Researcher: The target is a HigA2-like helix-turn-helix domain-containing protein from Caudoviricetes. Its largely helical surface mixes greasy side chains with charged ones, so a binder must bury the former without stranding the latter away from water.

The target sequence is: MSNNLYDLFEEDPTKASLLQVKAHVAIVIIQHVRASGLSQAEVGRLAKLTQPRVSELMRGRLHLFSLQALLNFAHRIGVPTNSACDGIQHVLRLG

The starting 64-residue minibinder is: MSEKEKKEAAKFYIPYFIQQAIIDGEVKKLTKKLLKKLIKEGAKEGIKNGYDEKIARKAAAELQ

The two are predicted to dock like this:
């Protein structure tokens, strides 16, 4: 059985792996924001994004964000680097 | 946003929803029966989050 749910939708295994990484990073970000208690406006100030842009991310509209944009966002709001990177290491086998 | 991009966005939301449930600890073992249920729930949740209803329901139906 596949370890990547995006394999059900995406025939290219490299693209499916990238989508899985992107989804994992986004989930970590959203969990951090919810735990912080910050409003979306406050998150926007920290991440240097508009409030509507933050709202799109919090709603899981991941097609609007590149992996790099998500990683920058995570850094700016204080997501611990090891939390963001753990998902990448599991998916991509960085070496 | 193009119609193709809207379809892809709605289609990929469902696996994102399921992965979130696994990471949150709501799903310990992903059985076939549970997967079918989560696909339907993912489509409903996507609609609540602004995805096109017809596209989201079609994506869920195609995965069943």
């Amino acid at each position: 059985m596949s370890n990547n749910l995006y394999d059900l939708f995406e025939e290219d295994p490299t693209k499916a792996s990238l989508l899985q990484v992107k989804a994992h990073v986004a989930i970590v970000i959203i969990q951090h924001v919810r735990a912080s208690g910050l409003s979306q406006a406050e998150v926007g100030r920290l991440a240097k994004l508009t409030q509507p842009r933050v709202s799109e991310l919090m709603r899981g509209r991941l097609h609007l964000f590149s992996l790099q944009a998500l990683l920058n966002f995570a850094h700016r709001i204080g997501v611990p680097t090891n939390s963001a990177c753990d998902g990448i290491q599991h998916v991509l086998r960085l070496g | 946003m193009s119609e193709k991009e809207k379809k892809e966005a709605a289609k990929f939301y469902i696996p994102y929803f399921i992965q979130q449930a696994i990471i949150d600890g709501e799903v310990k073992k992903l059985t076939k029966k549970l997967l079918k249920k989560l696909i339907k729930e993912g489509a409903k949740e996507g609609i609540k989050n602004g995805y096109d209803e017809k596209i989201a329901r079609k994506a869920a139906a195609e995965l069943q």

Modeller: All structures and binding outcomes here come from computation, and none has been measured. The starting binder, our initial working design, has no reliable placement on the target, so its residues have no contacts to describe.

Researcher: The first round combines Y13E, in the binder's first helix, with Y51Q, in a loop. Will they let it engage the target more strongly?

Modeller: No, less strongly, by prediction. The placement stays uncertain, so contacts cannot explain the cost of losing two aromatic rings.

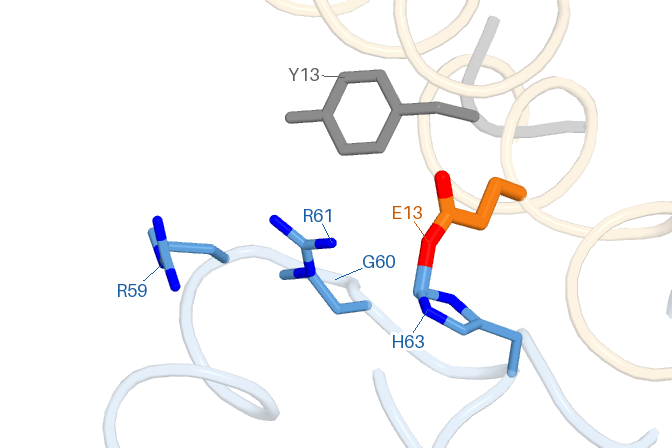
Y13E near target R59, G60, R61 and H63, with the old side chain gray, the new one orange and target residues blue. The close-ups each come from a single predicted structure, whose polar contacts are dashed; the text counts only contacts that most of the models share.

Researcher: K11I with F12L, both in the first helix: good idea or bad idea?

Modeller: Neither, really. Predicted binding holds steady. Two aliphatic replacements do not settle the binder onto the target, and neither is kept.

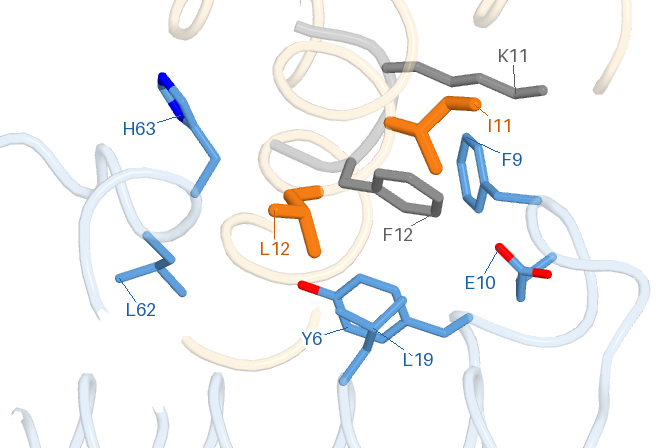
F12L and K11I with target Y6, F9, E10, L19, L62 and H63.

Researcher: Would K11R with I18L, in the same helix, be preferred over the working design?

Modeller: No, the working design is predicted to bind better. The edits preserve charge and hydrophobicity, and without a dependable pose the loss is unexplained.

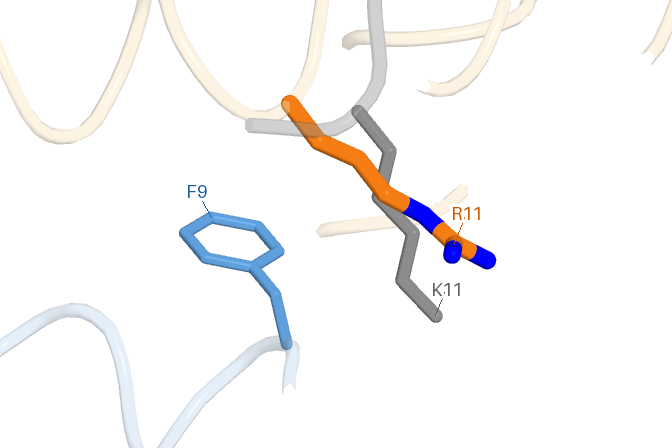
K11R beside target F9.

Researcher: Rate A9T in the first helix with N49I in the second: helps, hurts, or neutral?

Modeller: Neutral, as computed. Both add branching near the backbone, but the binder's position remains unresolved, and the working design stays.

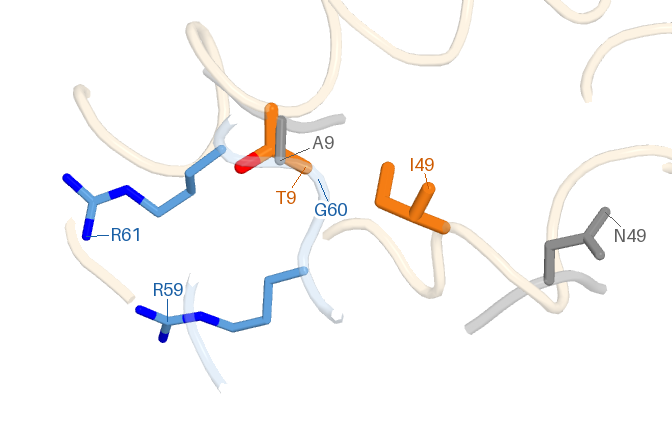
A9T and N49I near target R59, G60 and R61, with the old binder laid onto the new pose.

Researcher: Is L63F, in the third helix, harmful or helpful to the complex?

Modeller: Harmful, in the prediction. A ring may fit less well than leucine here, though there is no trustworthy pose to check that against.

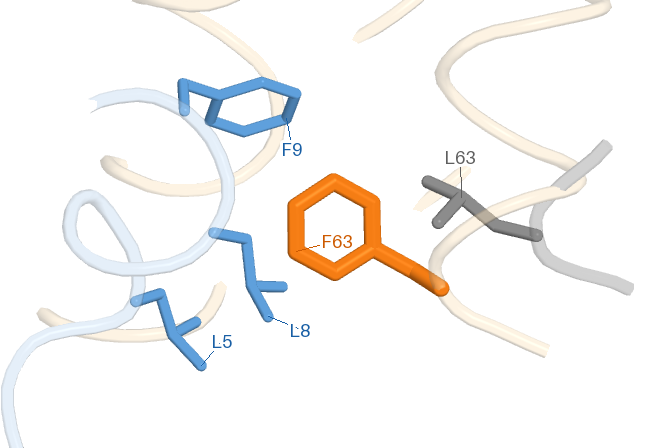
L63F near target L5, L8 and F9, with the old binder laid onto the new pose.

Researcher: Will F12Y, with G50F in the loop, strengthen engagement?

Modeller: No, it is expected to bind about as strongly, so it is not kept. A credible pose does appear: binder Y12 makes a backbone hydrogen bond to target Y6 and rests against target L19 and L62, while binder F50 finds no lasting partner. A clearer pose need not mean better predicted binding.

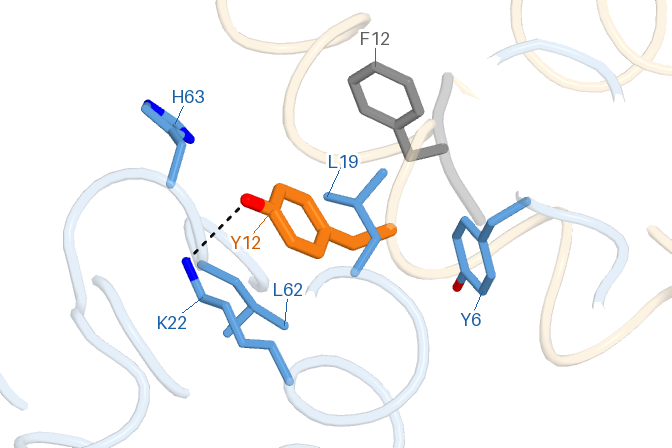
F12Y among target Y6, L19, K22, L62 and H63, with the old binder laid onto the new pose.

Researcher: Is D24H, in the first helix, a good idea or a bad one?

Modeller: A bad one; predicted binding drops. It trades a carboxylate for a mostly neutral ring, but the placement is too uncertain to say why that matters.

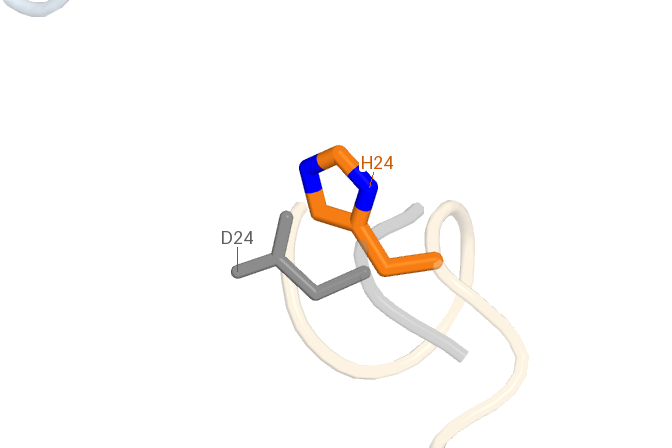
D24H, with the old binder laid onto the new pose and no target residue close enough to draw.

Researcher: Would Y16W in the first helix, with L63T, be preferred?

Modeller: No, the working design has better modelled binding. With no settled pose, the bulkier ring, the lost leucine or both could be responsible.

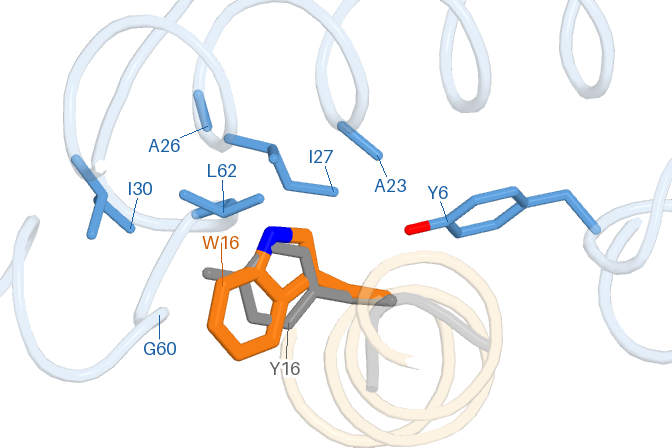
Y16W among target Y6, A23, A26, I27, I30, G60 and L62.

Researcher: How do you rate G50A with L63N?

Modeller: The pair hurts predicted binding. It restricts a flexible loop position and makes a hydrophobic helix position polar, but no reliable contacts show which matters.

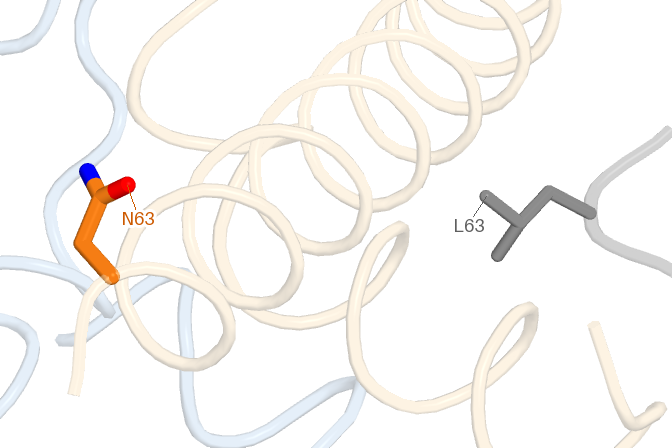
L63N, with the old binder laid onto the new pose and no target residue near enough to draw.

Researcher: Is A9E harmful or helpful?

Modeller: Neither; it computes as roughly neutral. The binder takes a defined position, its E9 forming a salt bridge with target R61 and touching target H63. The cost of stripping water from the charges may offset their attraction. The starting sequence remains the working design.

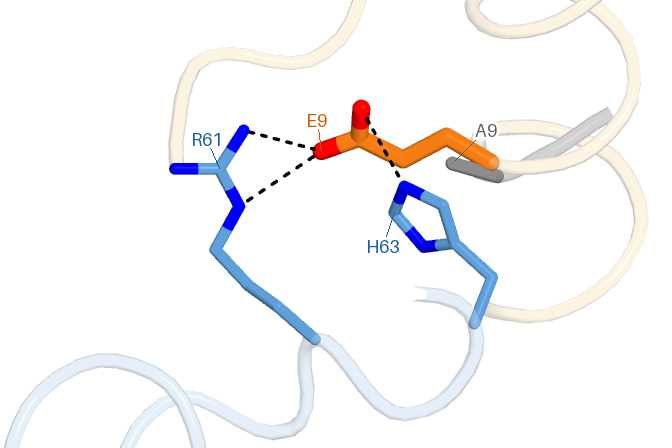
A9E beside target R61 and H63.

Researcher: Will P15V and Y16F, neighbours in the first helix, let the binder engage more strongly?

Modeller: Yes, far more strongly by prediction, and this becomes the working design. Binder V15 nestles against target L5, Y6 and F9. Binder F16 meets target A23, A26, I27, I30, G60 and L62. Valine restores the backbone NH that proline lacks, which may regularize the helix, and phenylalanine plausibly avoids burying a hydroxyl among nonpolar groups. This round cannot divide the credit.

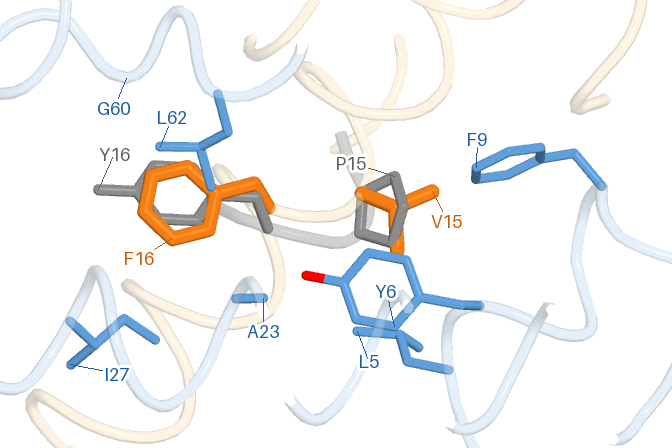
Y16F and P15V with target L5, Y6, F9, A23, I27, G60 and L62.

Researcher: Binder Q20, further along that helix, touches target I27. Q20K: good idea or bad idea?

Modeller: Good idea; predicted affinity rises, and the edit is carried forward. K20 still touches target I27, although it lies near the like charge of target R34. Binder F16 gains a backbone hydrogen bond to target Y6 while losing target A26, and binder I23 gains contact with target H24. A small reseating of the helix may outweigh the repulsion.

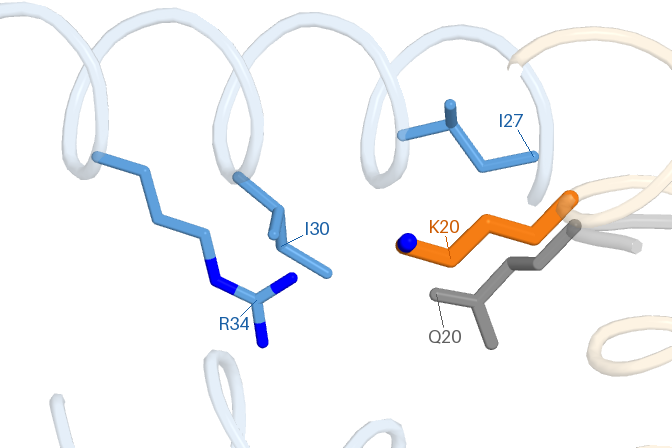
Q20K with target I27, I30 and R34.

Researcher: Binder F12 lies against target Y6, L19, K22, L62 and H63. Binder N49 touches target R59 and has backbone hydrogen bonds to it and target R61. Would F12L with N49Q be preferred?

Modeller: No, the working design is expected to bind better. L12 picks up target F9 but loses L19 and K22, and Q49 loses the hydrogen bond to target R59. Binder F16 also gives up its bond to target Y6 and its contact with I30. These losses probably outweigh relieving a repulsion between binder E8 and target E10, though neither edit can be blamed alone.

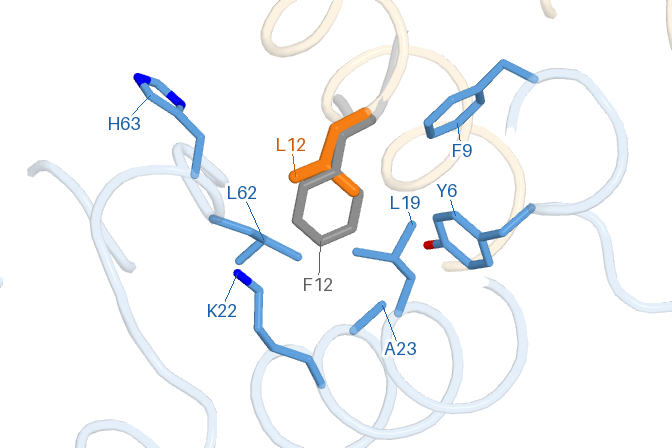
F12L among target Y6, F9, L19, K22, A23, L62 and H63.

Researcher: Binder V15 sits against target L5, Y6 and F9. Does V15P help, hurt, or do neither?

Modeller: It hurts predicted binding greatly. Proline touches the same three residues, but binder F12 leaves target K22, L62 and H63 for F9 and E10, and binder I18 reaches target L5. Proline likely distorts the helix and displaces its neighbours. This lone reversal shows that valine matters to the prediction, while the separate contribution of Y16F remains unknown.

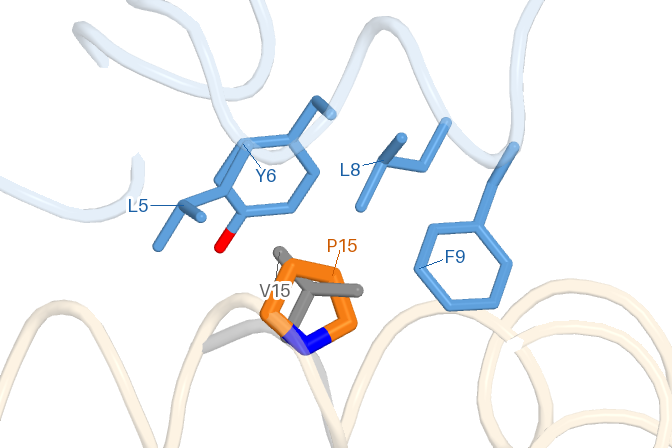
V15P with target L5, Y6, L8 and F9.

Researcher: Binder Q19 touches target Y6 and I27, and hydrogen bonds to Y6 and the backbone of target Q20. Binder Y51 rests on target R61 and H63, hydrogen bonding to the latter. Is Q19E with Y51L harmful or helpful?

Modeller: Harmful, as modelled. E19 touches target L5, Y6 and H24, hydrogen bonding to the last two, while L51 only grazes target R61. Binder F16 and K20 gain target A26 and I30, respectively, but the backbone hydrogen bonds from binder F16 to target Y6 and binder G50 to target R61 disappear. Glutamate lacks glutamine's hydrogen bond donor, and leucine lacks tyrosine's reach and hydroxyl; either could explain the drop.

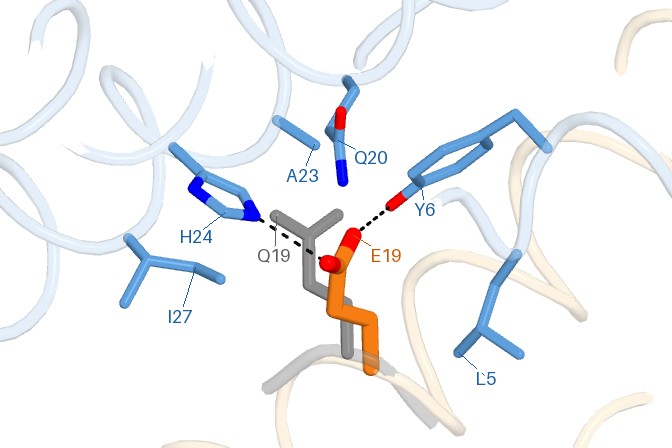
Q19E with target L5, Y6, Q20, A23, H24 and I27.

Researcher: Binder N49 has its backbone bonds to target R59 and R61, and binder L63 leans on target L8 and F9. Will N49K with L63Q strengthen engagement?

Modeller: No, predicted binding is far weaker, and the binder can no longer be placed reliably. Lysine beside two arginines may be repelled, and glutamine may cover the hydrophobic patch poorly. The two effects are not separated.

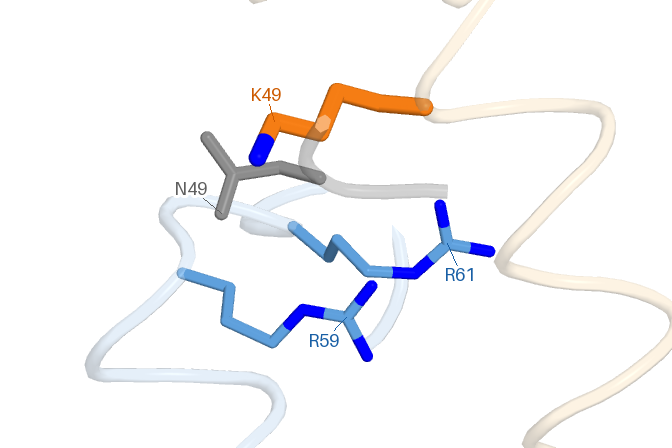
N49K near target R59 and R61, with the variant laid onto the earlier design's pose.

Researcher: Binder A21, in the first helix, has no consistent contact with the target. A21K: good idea or bad idea?

Modeller: Neither; computed binding holds steady. Lysine finds no regular partner either, which probably explains the indifference, and the edit is not kept.

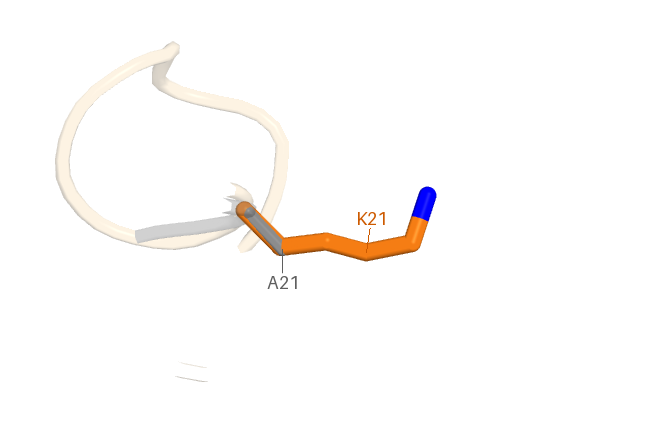
A21K, with no target residue close enough to draw.

Researcher: Which design comes out best overall?

Modeller: The one carrying P15V, Y16F and Q20K. It is predicted to bind far better than the start, with a confidently modelled interface.

Its sequence is: MSEKEKKEAAKFYIVFFIQKAIIDGEVKKLTKKLLKKLIKEGAKEGIKNGYDEKIARKAAAELQ

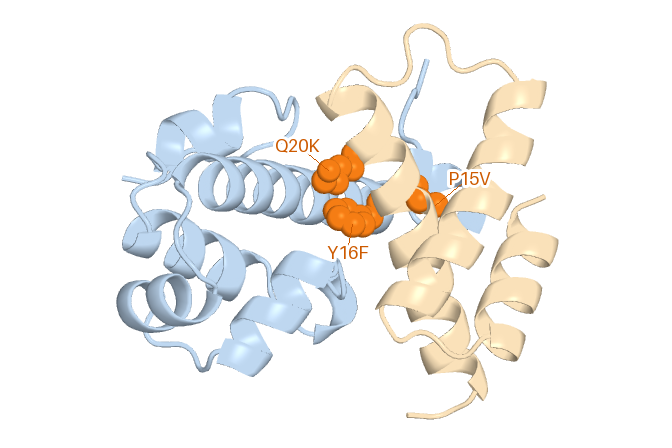
The whole final complex, with the target pale blue, the binder pale orange and side chains that differ from the start as orange spheres.

Researcher: What does this target want from a binder?

Modeller: The predictions favor an unbroken first helix with a hydrophobic face. The clearest evidence is for valine over proline at binder position 15, against target L5, Y6 and F9. Lysine is favored over glutamine at binder position 20, against target I27, despite the nearby arginine.

Contacts and paired edits suggest the rest of that face: phenylalanine at 16 for the target's I27, I30 and L62 patch, an aromatic ring at 12 reaching target L19 and L62, and glutamine at 19 for hydrogen bonds. Aspartate at 24, which hydrogen bonds to target Q31, is favored over histidine, though that comparison comes from the starting design.

Beyond that helix, the predictions favor keeping binder N49, G50 and Y51 along target R59, R61 and H63, and binder L63 over target L8 and F9. Every variant replacing that leucine fares worse, though only L63F isolates it. Above all, they disfavor proline at 15, and the combination of a positive charge at 49 with a polar side chain at 63.